Helicobacter DUF177 domain protein: what its acidic, greasy patch asks of a small helical binder

The target is a DUF177 domain-containing protein from Helicobacter, possibly one domain of a longer chain. The binder is a 65-residue minibinder with three helices.

Target sequence: MRIAFRKVYSGPKEIHCELDVDSSYIDEHEKAFLSGNIERVSPKLVKFQGKLYAKLELICVKSGEPFYKVIEQDLTLYFSDGIWNIQSQTLAIESLDVIEFFDGFIDFDFVLKSEIESIRLDYNVKE
Starting binder sequence: NKLSKKYRIRLIILKRQMKKNPKRYHPNGYPYFMRLMGPDEEDEEVKEEFMKEFIKIMKEVMKEI

The two are predicted to dock like this:
């Protein structure tokens, strides 16, 4: 799912991005989605506020055994249309708090895939 | 910037996770995170840039803890 920066307005707009099983990022017994609202907060900046849901098969770093885990977290993301210049902004939103896109679109599939990849690479321990 | 969007987003997610759950992320653990999440198969320039940004994140998070 891709959304043009030009079409994001100041009022909240509901979005839902779910990975398909055939996308090669999740298996048939896994699930992952982003759900929430986007809105423009400045000429170049868009805010997402919502939730990340993931049901994934992970590898326990202590035992090496696979296990299923449900991950639910509140998530706030910022997207910039081009380079985000810290020096002209308040320090409340640093450059490493902003995901920059350079083709005029927010690619939510790419963001969601990146979140899932990071969870798989994280320090996962079976309860 | 020498880092692809993939690695920039990894750094953003890593910063968020360090702030949220610092007990899982040891302050002196950056070699460990480089092996797991870093650009192991990239040019040395990309590895250096990722390491530089990772160190900035650790210093910032450590100040806030």
């Amino acid at each position: 799912m891709r959304i043009a920066f030009r079409k994001v307005y100041s009022g909240p707009k509901e979005i839902h991005c779910e990975l398909d099983v055939d996308s090669s990022y999740i298996d048939e017994h896994e699930k992952a989605f982003l759900s929430g609202n986007i809105e423009r907060v400045s000429p170049k900046l868009v805010k997402f506020q919502g939730k990340l849901y993931a049901k994934l098969e992970l590898i326990c770093v202590k035992s090496g055994e696979p296990f299923y885990k449900v991950i639910e977290q509140d998530l706030t993301l910022y997207f910039s249309d081009g380079i985000w210049n810290i020096q002209s902004q308040t320090l409340a939103i640093e450059s490493l708090d902003v995901i920059e896109f350079f083709d005029g679109f927010i690619d939510f599939d790419f963001v969601l895939k990146s979140e899932i990849e990071s969870i798989r690479l994280d320090y996962n321990v079976k309860e | 910037n020498k880092l692809s969007k993939k690695y920039r987003i990894r750094l953003i997610i890593l910063k968020r996770q360090m702030k949220k759950n610092p007990k899982r992320y040891h302050p002196n653990g950056y070699p460990y995170f480089m092996r797991l999440m870093g650009p192991d198969e990239e040019d040395e320039e990309v590895k250096e840039e990722f390491m530089k940004e990772f160190i900035k994140i650790m210093k910032e998070v450590m100040k806030e803890i």

The site combines strands and helices. Its greasy surface includes L75, L96, I99, F101, F110, V111, I119 and L121, and among these sit the acids E94, D97, E100, E115, E117 and D122. A binder therefore has to satisfy both oil and negative charge. The structures and the binding outcomes given here are all computed predictions, and no experiment stands behind them. The starting binder had no reliably modelled position on the target, so its contacts can't be described. Each variant below is compared with the parent sequence, meaning the best design up to that point.

1. For binding to the target, K5L, I9K and M37Q together were predicted to be harmful. Positions 5 and 9 are on helix 1 and position 37 is on helix 2. The set swapped a lysine for a greasy leucine, a greasy isoleucine for a charged lysine, and methionine for polar glutamine. Neither binder had a dependable modelled pose, so contacts can't say which replacement mattered. The parent sequence stayed as it was.

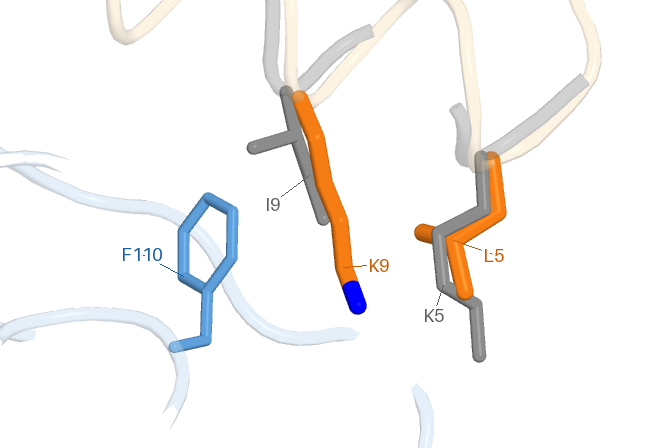
Close-up of I9K and K5L, with the old side chains gray, the new ones orange and target residue F110 blue. Only one of the repeated predictions is pictured each time, with dashes for its possible hydrogen bonds; some don't hold up in repeat predictions, and the text doesn't count them.

2. The K5E, R8Y and R10E variant showed reduced predicted binding to the target. All three positions are on helix 1, and all three lost a positive charge, two of them becoming acids. Again there was no trustworthy pose on either side. A plausible reason is that extra negative charge suits an acidic site poorly. The parent sequence was kept.

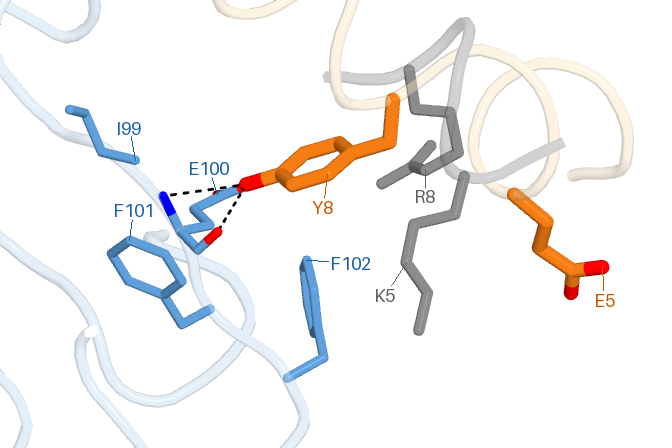
Close-up of R8Y and K5E, with target residues I99, E100, F101 and F102.

3. The likely effect of L36F, a single replacement on helix 2, is that binding gets stronger, by prediction. The parent had no settled pose to compare, but in the variant F36 rested against the target's L121. The larger aromatic ring probably offers more surface to that greasy neighbor. L36F was carried forward into the parent sequence.

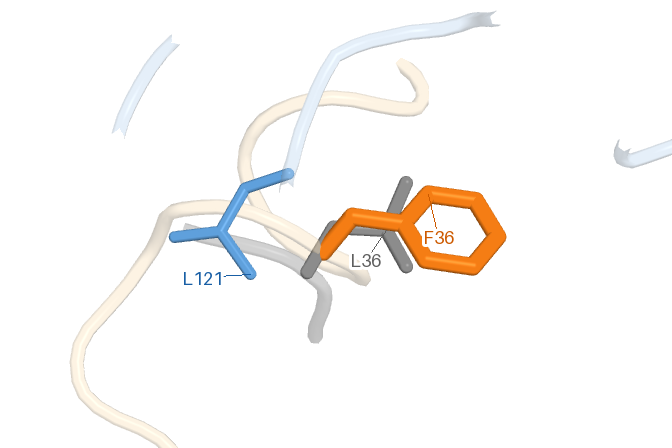
Close-up of L36F, with target residue L121.

4. For binding to the target, K6R, I9L and R35K together were predicted to be strongly harmful. In the parent, K6 only grazed E117, I9 sat against I99, F110 and S114, and R35 on helix 2 had no lasting contact. The variant lost its dependable pose altogether. Such mild, like-for-like changes don't explain so large a drop, and the parent sequence was unchanged.

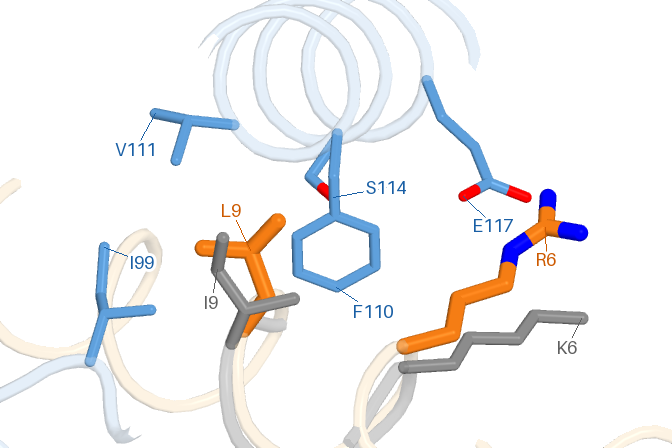
Close-up of I9L and K6R, with target residues I99, F110, V111, S114 and E117.

5. The R35K variant, tested alone, showed reduced predicted binding to the target. Neither the arginine nor the lysine held a steady contact with the target, and the charge was the same. The contacts therefore leave the result unexplained. R35 stayed in the parent sequence.

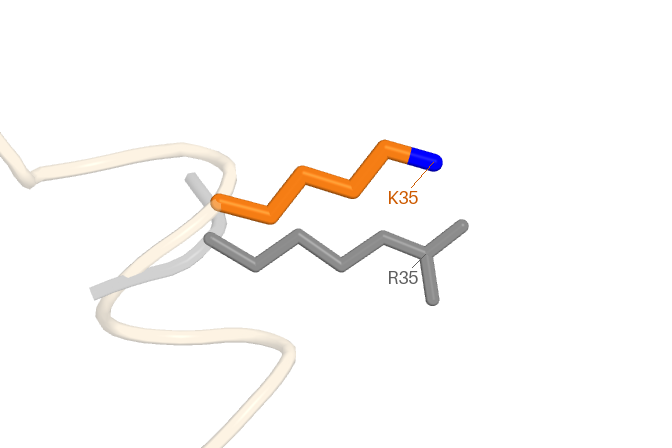
Close-up of R35K, with no target residue close enough to be drawn.

6. The likely effect of R8Y, F33W and M37V together is that binding gets much weaker, by prediction. In the parent, the R8 side chain hydrogen-bonded to the backbone of S95 and paired its charge with E100, while F33 and M37 on helix 2 had no steady contact. The variant had no reliable pose. Tyrosine can't replace arginine's positive charge, which may be part of the reason, though the three changes weren't separated. The parent sequence stood.

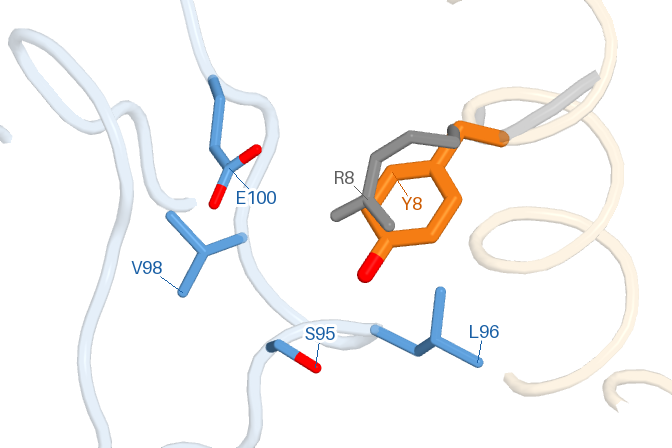
Close-up of R8Y, with target residues S95, L96, V98 and E100.

7. For binding to the target, K6L, K15Y and E60D together were predicted to be strongly harmful. K15, on helix 1, had formed salt bridges with E94 and D97. K6 had touched E117 lightly, and E60 on helix 3 sat near E94, acid beside acid. The variant's pose was no longer dependable. Losing two lysines facing acids may well have hurt, while E60D kept the same charge. The parent sequence was retained.

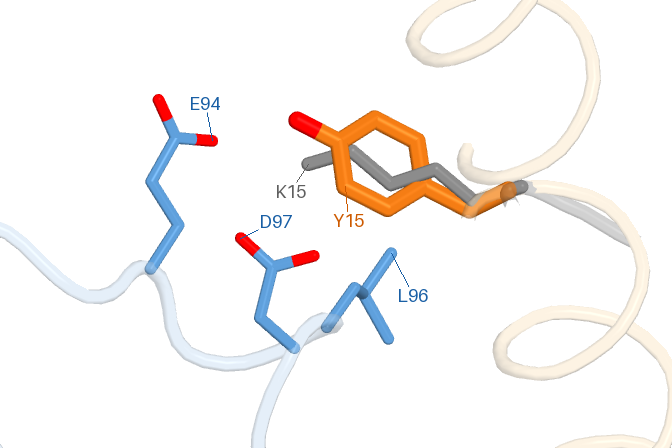
Close-up of K15Y, with target residues E94, L96 and D97.

8. The L11P, R16Q and E53Q variant showed reduced predicted binding to the target. On helix 1, L11 had lightly touched L96, and R16 had lain against L75 with a salt bridge to E115. E53, on helix 3, had also brushed L96. No confident placement remained. Proline disrupts helices, and glutamine can't form R16's salt bridge, so either could have contributed. The parent sequence didn't change.

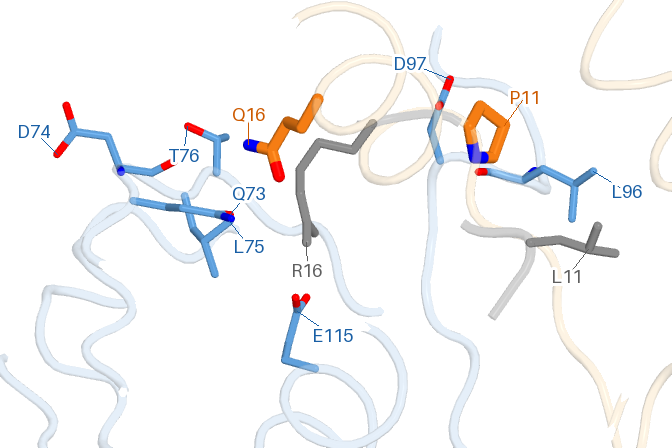
Close-up of R16Q and L11P, with target residues Q73, D74, L75, T76, L96, D97 and E115.

9. The likely effect of K6R, I9L and R24Q together is that binding gets stronger, by prediction. R6 now made a salt bridge with E117 where K6 had only skimmed it. L9 kept the contacts of I9 and added V111. On helix 2, R24 gave up a salt bridge with D122, while Q24 stayed against Y123 and hydrogen-bonded to its backbone. The firmer charge pair and wider greasy contact fit the gain, but no single change can claim it. All three entered the parent sequence.

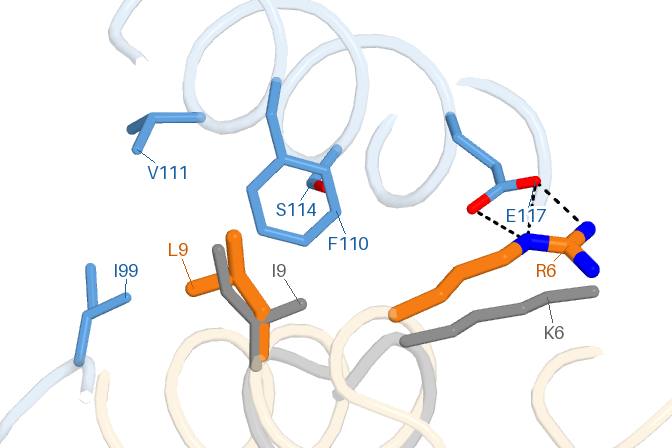
Close-up of I9L and K6R, with target residues I99, F110, V111, S114 and E117.

10. For binding to the target, K5S, Y7Q and R35K together were predicted to be strongly harmful. In the parent, K5 lay along F101 and F110, while Y7 and R35 had no steady contact. The variant had no dependable pose. Serine is too short to cover two aromatic rings as lysine's long chain can, which may have counted. The parent sequence was kept.

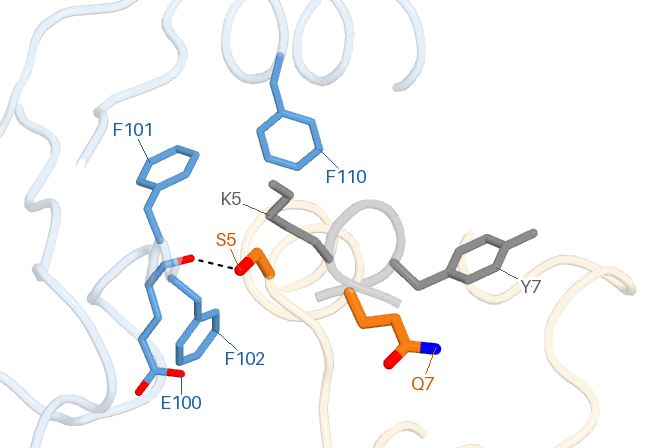
Close-up of K5S and Y7Q, with target residues E100, F101, F102 and F110.

11. The K5P, L9K and R35K variant showed much reduced predicted binding to the target. The binder shifted on the surface. P5 merely skimmed D122, K9 left the greasy cluster for E115 and S118, and I57 on helix 3 lost L96. K9 did gain a salt bridge with E115, and K35 one with E100, plus hydrogen bonds to W84 and S95. The new charge pairs apparently didn't repay the lost greasy contact. The parent sequence stayed put.

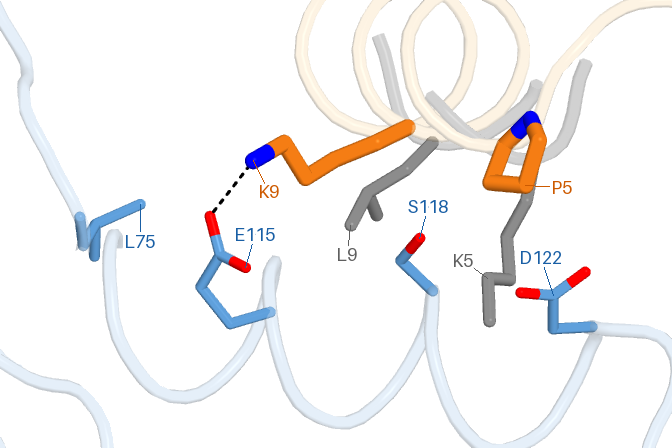
Close-up of L9K and K5P, with target residues L75, E115, S118 and D122.

12. The likely effect of K5S, H26M and R35K together is that binding gets much weaker, by prediction. S5 kept F110 and hydrogen-bonded to the backbone of E100, but lost F101. M26, on helix 2, still had no steady contact, and K35 just brushed L121. Several contacts appeared elsewhere, including R8 with the S95 backbone. The smaller greasy footprint at position 5 is a possible cause, but the contacts don't account for the size of the drop. The parent sequence was unchanged.

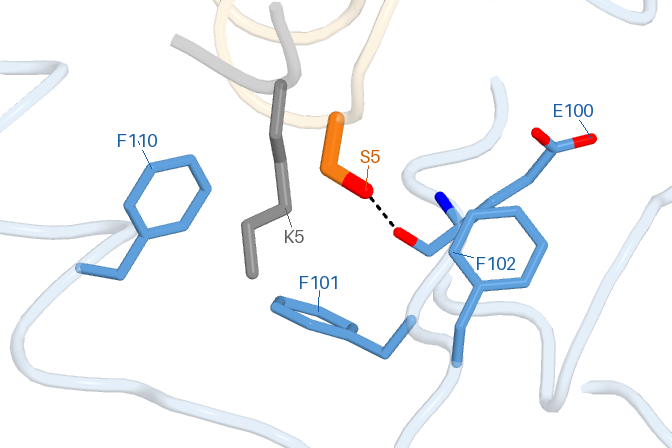
Close-up of K5S, with target residues E100, F101, F102 and F110.

13. For binding to the target, K5L, I13Y and Y32L together were predicted to be beneficial. L5 kept K5's contacts with F101 and F110. On helix 1, I13 had touched S114, E115 and S118, whereas Y13 reached S118, I119 and D122 and hydrogen-bonded to D122. On helix 2, Y32 left Y123, and L32 only grazed D122. Tyrosine's mix of ring and hydroxyl plausibly suits this mixed patch, but the trial doesn't separate the changes. All three joined the parent sequence.

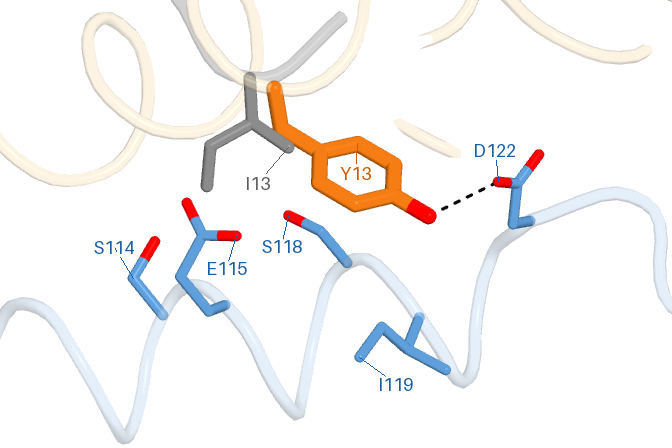
Close-up of I13Y, with target residues S114, E115, S118, I119 and D122.

14. The Y13I variant, a single replacement, showed reduced predicted binding to the target. I13 returned to S114, E115 and S118, giving up I119 and D122 along with the hydrogen bond. R8 also lost one of its hydrogen bonds, to the V98 backbone, though R10 gained contact with L121. Isoleucine can't hydrogen-bond through its side chain, which probably explains part of the loss. Y13 stayed in the parent sequence.

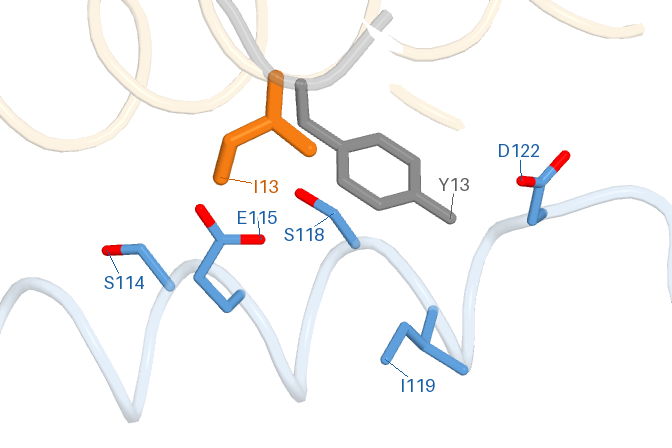
Close-up of Y13I, with target residues S114, E115, S118, I119 and D122.

15. The likely effect of Y13I, Q24E and R35K together is that binding gets much weaker, by prediction. The Y13 contacts with I119 and D122 went again. E24 lost its light touch on Y123, and K35 lost R35's hydrogen bonds to the backbone of L121 and D122. Y25, N28 and F36 each lost a contact too. An acid at position 24, close to D122, may have added repulsion. The parent sequence held.

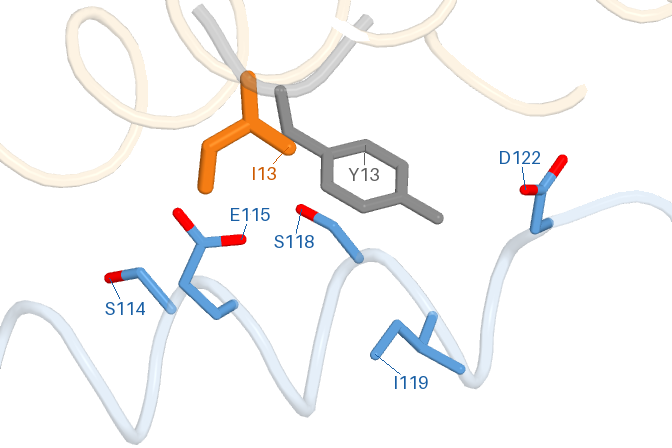
Close-up of Y13I, with target residues S114, E115, S118, I119 and D122.

16. For binding to the target, R16K, K20E and R35V together were predicted to be strongly harmful. R16 had rested on L75 and bridged to E115, K20 at the far end of helix 1 had grazed Q73, and R35 had held the L121 and D122 backbone. No reliable pose survived. Valine can't make R35's hydrogen bonds, but R16K kept its charge, so the main culprit is unclear. The parent sequence remained.

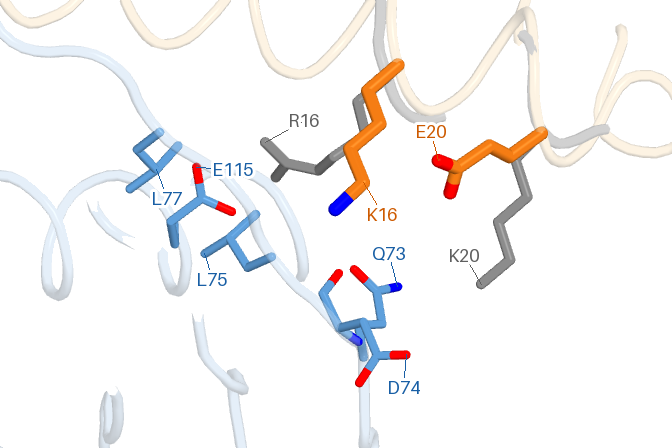
Close-up of R16K and K20E, with target residues Q73, D74, L75, L77 and E115.

17. The R8H, Y13N and R16L variant showed much reduced predicted binding to the target. R8 had bonded to the S95 and V98 backbone and paired with E100, Y13 had held D122, and R16 had bridged to E115. The pose was lost. Leucine can't form a salt bridge, and asparagine lacks tyrosine's ring, so several good contacts were probably weakened at once. The parent sequence was kept.

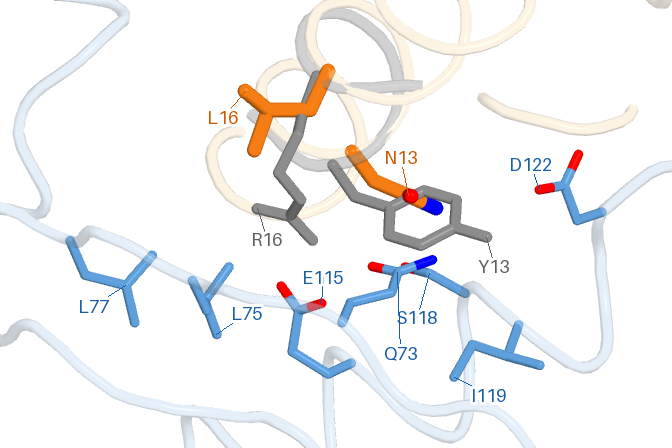
Close-up of Y13N and R16L, with target residues Q73, L75, L77, E115, S118, I119 and D122.

18. The likely effect of R6A, L9K and Y13I together is that binding gets much weaker, by prediction. R6 had bridged to E117, L9 had filled the cluster of I99, F110, V111 and S114, and Y13 had held D122. The variant had no dependable pose. Alanine has no charge to offer E117, one likely loss among three. The parent sequence stood.

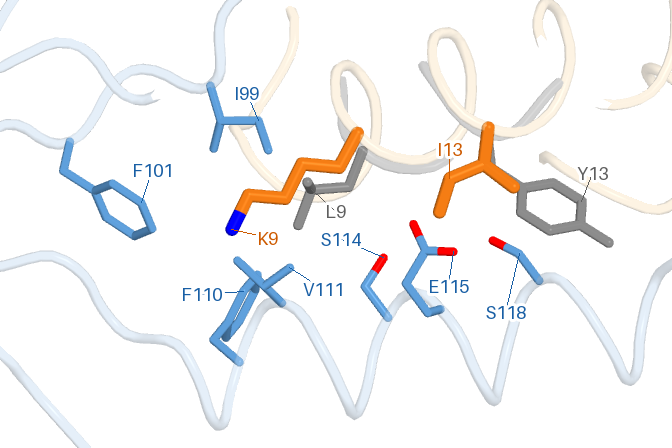
Close-up of L9K and Y13I, with target residues I99, F101, F110, V111, S114, E115 and S118.

19. For binding to the target, P27E, R35K and D43N together were predicted to be beneficial. E27 on helix 2 and N43 in a loop had no steady contact, like the residues they replaced. K35 kept a hydrogen bond to the L121 backbone and lay against L121, though R35's bond to D122 was gone. Elsewhere, Q17 hydrogen-bonded to D122, Q24 sat more firmly on Y123, and L32 on D122. These gains fit the result but can't be assigned to one change. All three were carried forward.

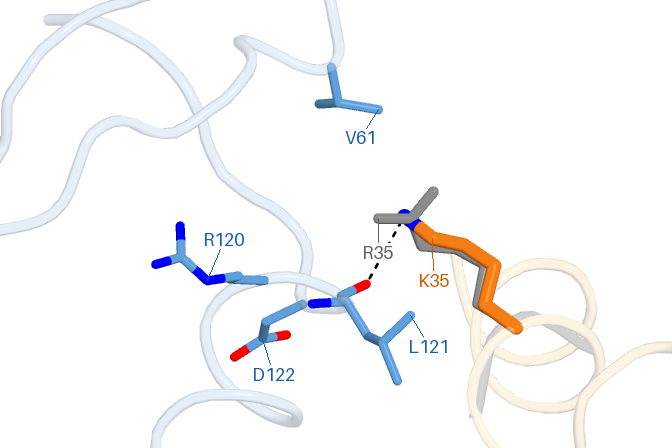
Close-up of R35K, with target residues V61, R120, L121 and D122.

That last variant was the best design overall, predicted to bind far better than the starting binder and with a confidently modelled interface.

Final binder sequence: NKLSLRYRLRLIYLKRQMKKNPKQYHENGYPLFMKFMGPDEENEEVKEEFMKEFIKIMKEVMKEI

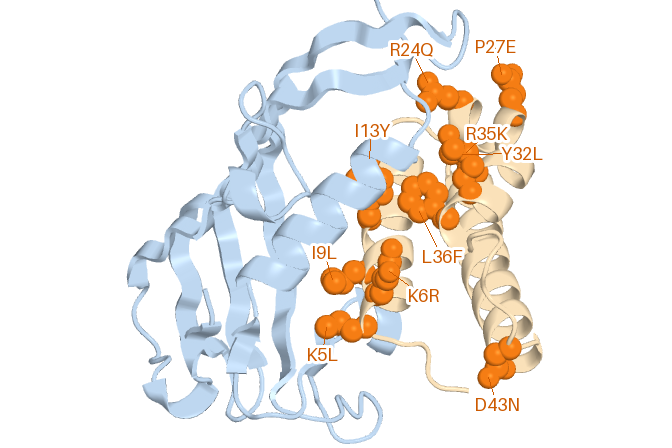
The whole final complex, with the target pale blue, the binder pale orange and the side chains that differ from the start shown as orange spheres.

What this target wants from a binder, as far as the predictions favor anything, is a first helix that alternates grease with positive charge. Position 9 should be greasy, to fill the I99, F110, V111 and S114 cluster. Lysine there did poorly every time, always alongside other changes. Position 5 needs reach over F101 and F110. Leucine sat in a better variant once the pose was settled, while serine, proline and glutamate appeared only in worse ones. Position 13 has the clearest evidence, since tyrosine beat isoleucine when tested alone.

The positive charges at 6, 8, 15 and 16 face E117, E100, E94 with D97, and E115. Replacing them with uncharged residues went with weaker predicted binding each time, though never in isolation. At 16 even lysine fared badly in company, so arginine is the safer choice.

On helix 2, phenylalanine at 36 is supported by a single-change test, resting on L121. Position 35 is unsettled, because lysine did worse alone in an early parent yet belongs to the final design. Glutamine at 24 suits Y123, and glutamate there is best avoided.

In general, the predictions disfavor added acids on the helix 1 face, lysine in the greasy cluster, and proline within helix 1. E60 still sits near E94, like charge beside like, and remains an open question.